Substitutions in a nanobody against a DUF7662 domain-containing protein

A phenylalanine near the target's N-terminus stood out for lying against the nanobody's framework as well as CDR2. The target was a DUF7662 domain-containing protein from unclassified Acidobacteriota. All structures and binding outcomes here came from computational prediction, not measurement.

Target sequence: MTMPASSLFAMPAEFRSLYKYLHDRYADTVVLTFTEMEDLLGFALPDVARVEQAWWANADPDSPSPQSLSWMQADRTATPRLPAQVVVFERTSD

Starting nanobody: DVQLVESGGGLVQPGGSLRLSCAASESRFHRFIMAWYRQGPGEQRELVAVITQGGSTEYADSVKGRFTISRDNAKNMVYLLMSNLRPEDTAVYYCNRLFGEPWGQGTQVTVSS

Co-folded model of the target and the binder:
Amino acid sequence: MTMPASSLFAMPAEFRSLYKYLHDRYADTVVLTFTEMEDLLGFALPDVARVEQAWWANADPDSPSPQSLSWMQADRTATPRLPAQVVVFERTSD
Amino acid sequence: DVQLVESGGGLVQPGGSLRLSCAASESRFHRFIMAWYRQGPGEQRELVAVITQGGSTEYADSVKGRFTISRDNAKNMVYLLMSNLRPEDTAVYYCNRLFGEPWGQGTQVTVSS
Repeated sequence: MTMPASSLFAMPAEFRSLYKYLHDRYADTVVLTFTEMEDLLGFALPDVARVEQAWWANADPDSPSPQSLSWMQADRTATPRLPAQVVVFERTSD
Repeated sequence: DVQLVESGGGLVQPGGSLRLSCAASESRFHRFIMAWYRQGPGEQRELVAVITQGGSTEYADSVKGRFTISRDNAKNMVYLLMSNLRPEDTAVYYCNRLFGEPWGQGTQVTVSS
């Protein structure tokens, strides 16, 4: 059985664009609609991201999800507003 | 706002050891996954070792068992201990946040008889 590409070395390149966008924003608060996020990523969000708060969790520092690496390494946290289909990325406070 | 200064490189014989250091000026250093990269002559920069905030590590297959990444969050330092060095380890070594830019000047490691 082929192991999935879950290591930090194998981070999918598609989330790098979100990292770069968030890193480059001056504002402390960045709001993206899910459509805007999909335009930035170049692919549709998985269904779970649209309905599950947990997909957006700022995961365990020792086992981050691929998506959470993009905002965590840009020093931000994600807060989805699922009924509105938006996500808020706040700069992490000291 | 993050400045990273690599040091500890040099000329070493095959089979030798070196310890690279990376000094970070960022007060929030402890929040980031940190990495060492290297770029050999005429090659693209490649990821060599990764260390999470909690100390979990991962290595490129080419260096497993020979290189050890570590960090000291109190001192804002990342280290790369390189053992049993080979000529193919010759490269400029860079540290950064995983996915980070921009790059520092790096530190040259040359493994040659």

That phenylalanine, target F9, met binder L47, V50, E58 and A60, while CDR1 reached target Q73 and D75, and CDR3 covered target M11, Y19 and L69. Each mutant was built on and compared with the working design, the best so far. Residues below are the binder's unless marked as target.

1. R31N and E58N replaced an arginine that bonded to target D75 and S93, and a glutamate that hydrogen-bonded to target S7 and L8. Predicted affinity was essentially unchanged, and neither was kept. N31 hydrogen-bonded to target D75 and N58 to the backbone of target A5, so new polar contacts may have offset those lost.

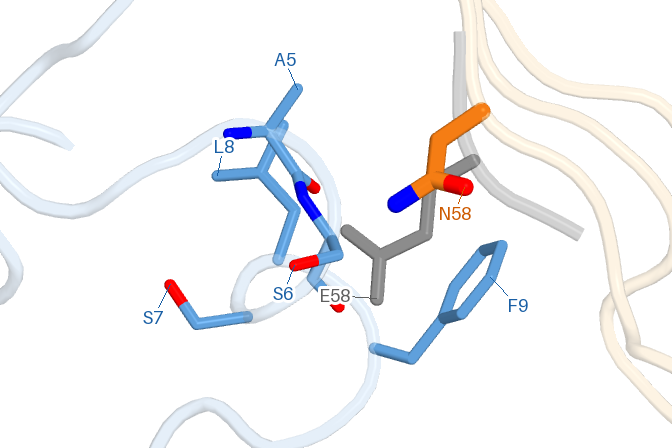
E58N with target A5, S6, S7, L8 and F9, the old side chain in gray, the new in orange and the target in blue. Each close-up shows one of several predicted models, with close polar atoms joined by dashes; the discussion ignores those that don't recur across predictions.

2. I33L altered a residue resting on target L8 and Q73, and Y59F one that grazed target F9. This mutant ranked better and became the working design. L33 additionally reached target P64 and L69, while F59 stayed peripheral. Leucine's branching may have suited this nonpolar patch, though neither substitution was tested alone.

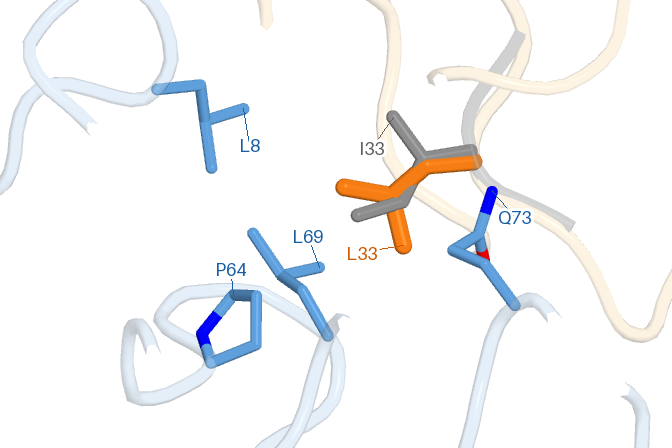
I33L with target L8, P64, L69 and Q73.

3. F32A removed a ring lying on target Q73 and D75, while G100S added a side chain near target Y19. Predicted affinity was lower. A32 scarcely reached target Q73, S100 added little, and F99 lost a backbone hydrogen bond to target Y19. The missing ring surface was a plausible cause.

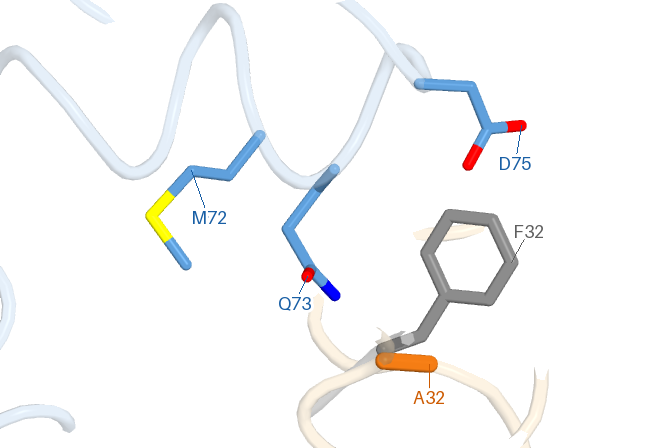
F32A beside target M72, Q73 and D75.

4. F32Y added a hydroxyl to that same ring, and R97K replaced an arginine only skimming target Y19, H23 and Q73. The pair ranked better and was carried forward. Y32 kept the ring's packing and hydrogen-bonded to target D75, while K97 lay on target Y19 and bonded to the backbone of target Q73. Both combined nonpolar contact with a hydrogen-bond donor, so either could have helped.

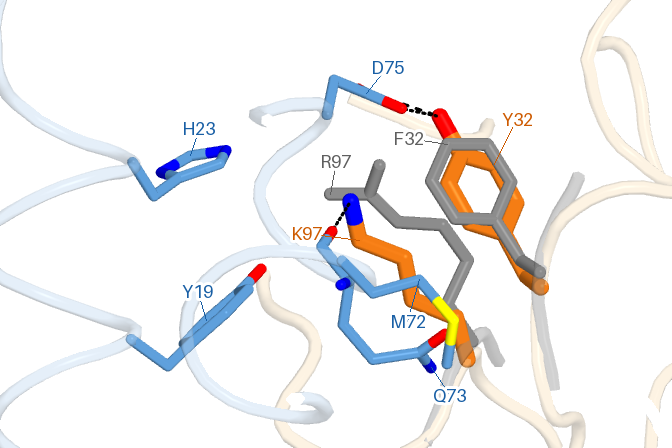
F32Y and R97K among target Y19, H23, M72, Q73 and D75.

5. S56N and F59P changed residues that lightly brushed target D62 and F9, respectively. Predicted affinity was much lower. N56 bonded to the backbone of target D62, but CDR3 lost contacts, including the salt bridge from E101 to target R16. Proline may have distorted the strand following the CDR2 turn and shifted the binder.

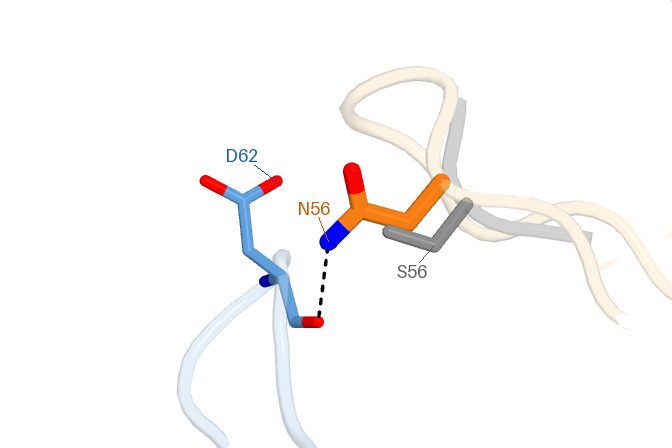
S56N next to target D62.

6. G54S replaced a glycine whose backbone bonded to target D62, and G100M another at the edge of target Y19. The mutant ranked worse. S54 hydrogen-bonded to target D62 and M100 met target H23, but Y32, L33 and K97 each lost packing. Accommodating the new side chains perhaps disturbed the fit elsewhere.

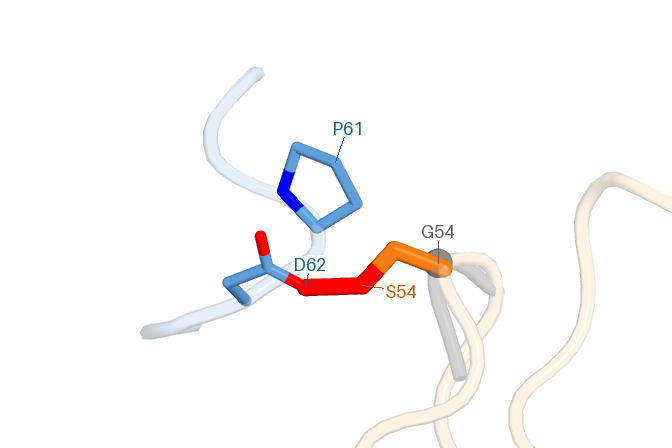
G54S with target P61 and D62.

7. G54K, K97Y and L98H changed the glycine at target D62, the lysine on target Y19, and a leucine whose backbone bonded to target Q73. Together they ranked far worse. No reliable pose emerged, so contacts could not explain the result.

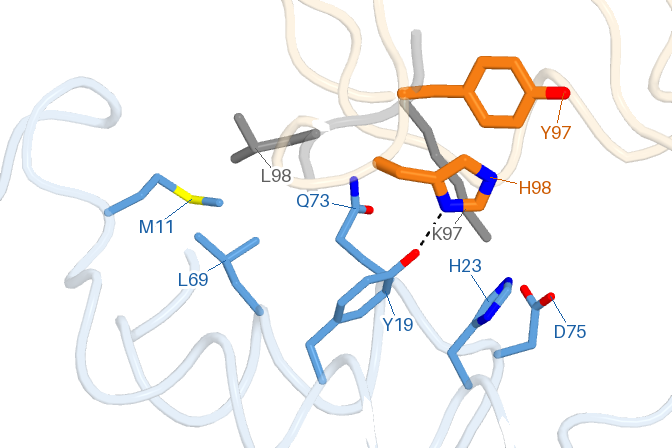
K97Y and L98H with target M11, Y19, H23, L69, Q73 and D75.

8. E58D shortened the side chain spanning target S7, L8 and F9, and K97R restored arginine where lysine had met target Y19 and Q73. Predicted affinity fell steeply. D58 lost both hydrogen bonds, and R97 traded lysine's contacts for a salt bridge to target D75. Since a mutant containing E58N had been tolerated, shortening alone seemed insufficient; an unpartnered carboxylate or the lysine's removal may have mattered.

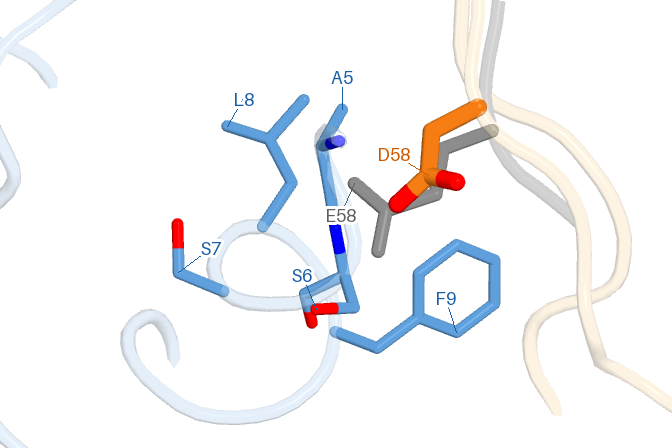
E58D alongside target A5, S6, S7, L8 and F9.

9. Y32H exchanged the ring on target Q73 and D75, and Q53Y enlarged the residue against target P61. This combination ranked far worse. Y53 still met target P61, and H32 bonded to target D75 but lacked tyrosine's packing. That suggested a hydrogen bond could not replace the larger ring, although Q53Y may have contributed.

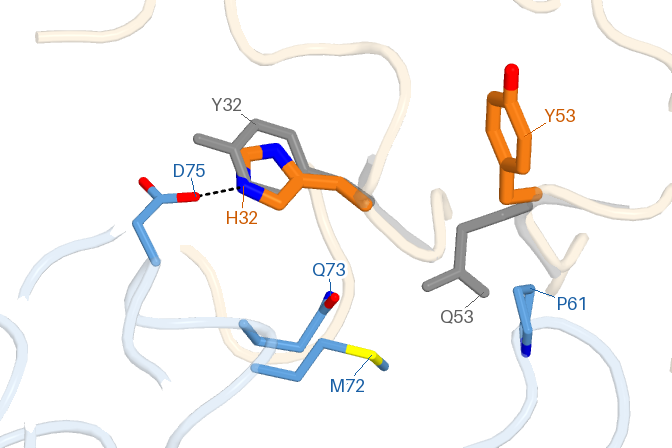
Y32H and Q53Y with target P61, M72, Q73 and D75.

10. Y32R put a positive charge in place of the tyrosine on target Q73 and D75, while G55V replaced a glycine grazing target D62. Much lower predicted affinity followed. R32 formed a salt bridge with target D75 but lost the packing, and V55 gained nothing. Charge may have been a poor exchange for the ring, or valine may have strained the turn.

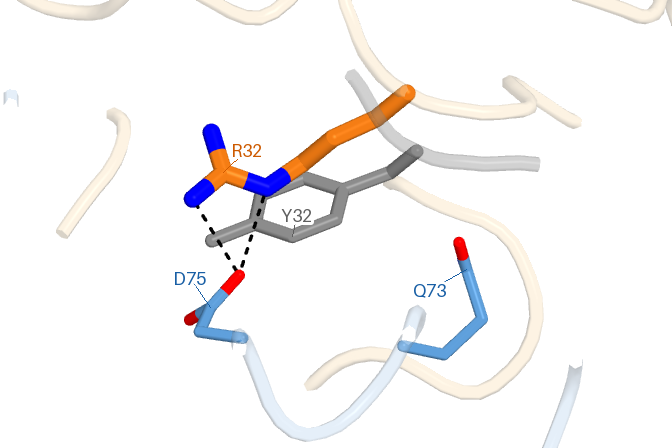
Y32R beside target Q73 and D75.

11. L33R, G54S and F99L altered the leucine on target L8, P64 and L69, the glycine at target D62, and the ring contacting target M11, F15, R16, Y19 and L69. The mutant ranked far worse. R33 left target L8 and bonded to the backbone of target P61, S54 bonded to target D62, and L99 touched target P12, Y19 and L69. Placing arginine's charge in a nonpolar patch was one likely cost.

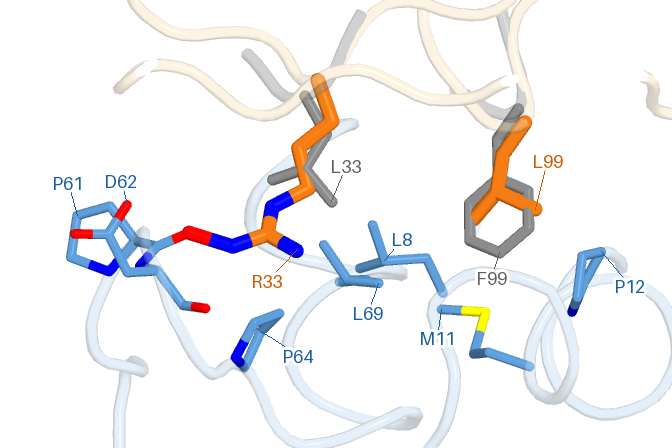
F99L and L33R among target L8, M11, P12, P61, D62, P64 and L69.

12. Y32E replaced the tyrosine bonded to target D75, and L98P the leucine whose backbone bonded to target Q73. Predicted affinity was far lower, and the binder could not be placed with confidence. Glutamate might have repelled target D75, while proline restricts the backbone and removes its hydrogen-bond donor.

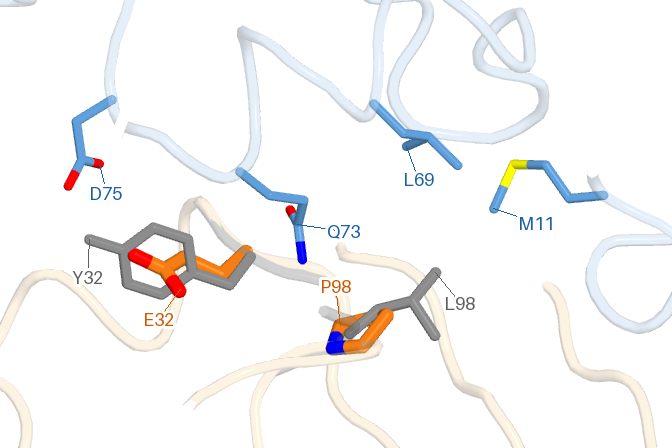
Y32E and L98P overlaid on the working design's pose, with target M11, L69, Q73 and D75.

13. S56R lengthened a residue just reaching target D62, and K97Y replaced the lysine linking target Y19 and Q73. The pair ranked worse. R56 lay against target D62 and bonded to its backbone, but Y97 kept neither of lysine's interactions, and E101 lost its salt bridge. A rigid ring probably could not follow lysine's path.

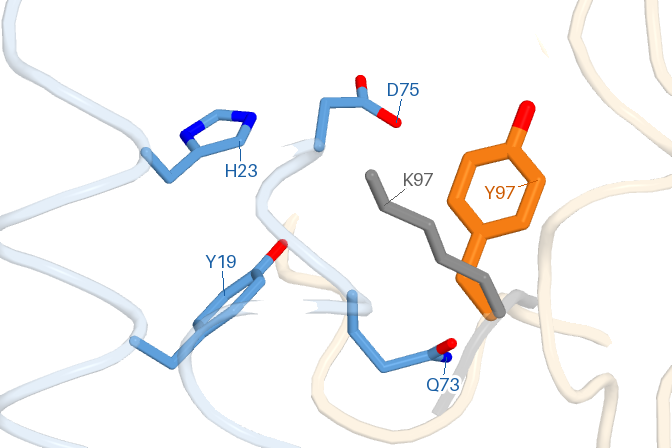
K97Y with target Y19, H23, Q73 and D75.

14. R31V removed an arginine bonded to the backbone of target S93, and Q53L a glutamine resting on target P61. The result ranked far worse, with no trustworthy pose to explain why. Both polar positions had become hydrophobic, which may have been unfavorable beside the target's acidic loops.

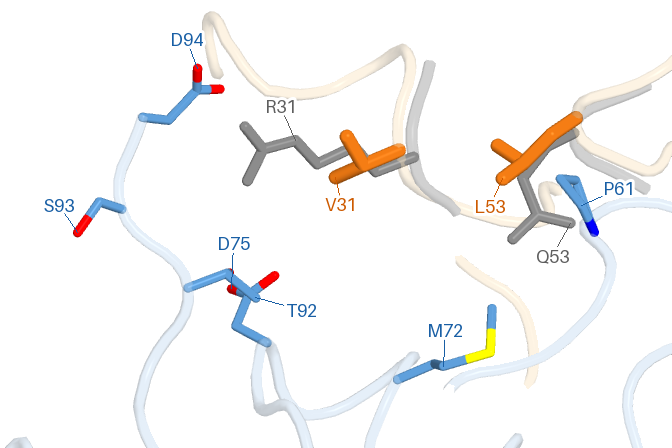
R31V and Q53L with target P61, M72, D75, T92, S93 and D94.

15. R28G, G54D and F99N replaced the arginine paired with target D75, the glycine at target D62, and the ring among target M11, Y19 and their neighbors. Predicted affinity dropped sharply, and the pose was uncertain. A lost salt bridge, repulsion from target D62 and an amide in nonpolar surroundings were all possible causes.

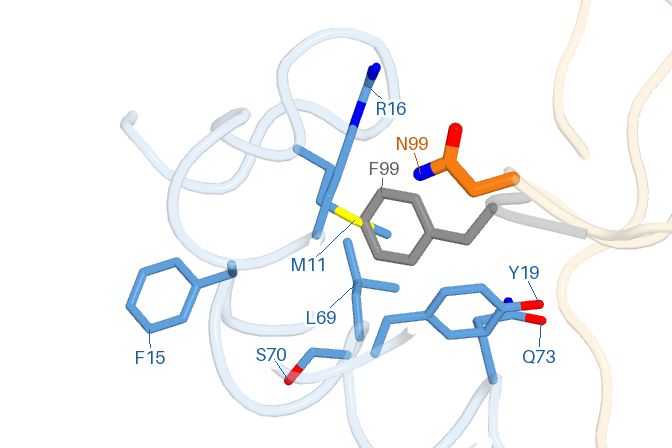
F99N among target M11, F15, R16, Y19, L69, S70 and Q73.

16. L33T, Q53S and F99A shrank the residues lying on target L8, P64 and L69, on target P61, and around target M11 and Y19, respectively. Predicted affinity was higher, and all three entered the working design. T33 kept the backbone bond to target Q73, and S53 hardly met target P61. A99 still touched target M11 and Y19, and its backbone bonded to target R16. Meanwhile T52 gained packing on target L8, and L98 on target M11 and P12. Smaller side chains may have let their neighbors settle closer, though no single substitution could be credited.

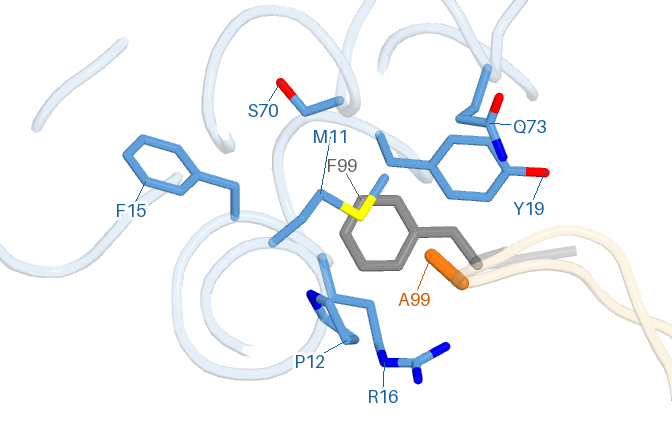
F99A among target M11, P12, F15, R16, Y19, S70 and Q73.

17. Y32T, L98F and A99G changed the ring on target Q73 and D75, the leucine on target M11 and P12, and the alanine on target M11 and Y19. This mutant ranked far worse and yielded no dependable pose. Lost ring packing, crowding at 98 or a looser CDR3 could each have contributed.

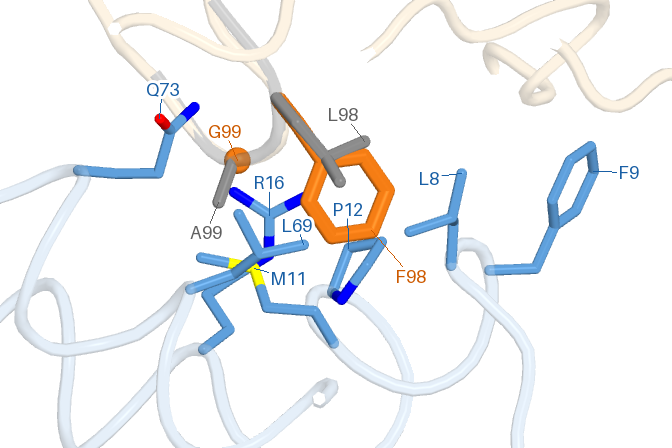
L98F and A99G overlaid on the working design's pose, with target L8, F9, M11, P12, R16, L69 and Q73.

Mutant 16 was the best overall, with a confidently predicted interface, and ranked far better than the start. It carried F32Y, I33T (by way of leucine), Q53S, Y59F, R97K and F99A.

Final nanobody: DVQLVESGGGLVQPGGSLRLSCAASESRFHRYTMAWYRQGPGEQRELVAVITSGGSTEFADSVKGRFTISRDNAKNMVYLLMSNLRPEDTAVYYCNKLAGEPWGQGTQVTVSS

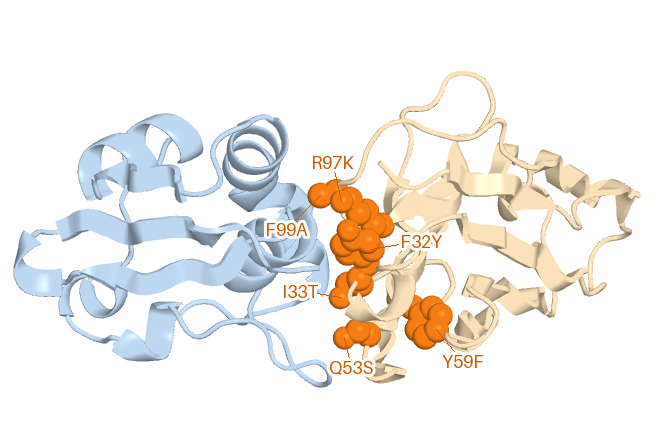
The final complex, with the target pale blue, the binder pale orange and side chains differing from the start as orange spheres.

The predictions favored a binder that gripped target Q73 and D75 through tyrosine at 32, arginine at 28, lysine at 97 and backbone bonds from 33 and 98. Nonpolar L47, V50 and A60 covered target F9, with E58 hydrogen-bonding alongside, and leucine at 98 covered target M11 and P12. They also favored glycine at 54 and, as a set, small residues at 33, 53 and 99. Because substitutions always came in groups, the warnings were provisional: avoid losing the six-membered ring at 32, replacing L98, adding side chains at 54, 55 or 100, or placing arginine at 33, tyrosine at 97 or proline at 59. New polar contacts on this target were no guarantee of higher predicted affinity when the surrounding fit suffered.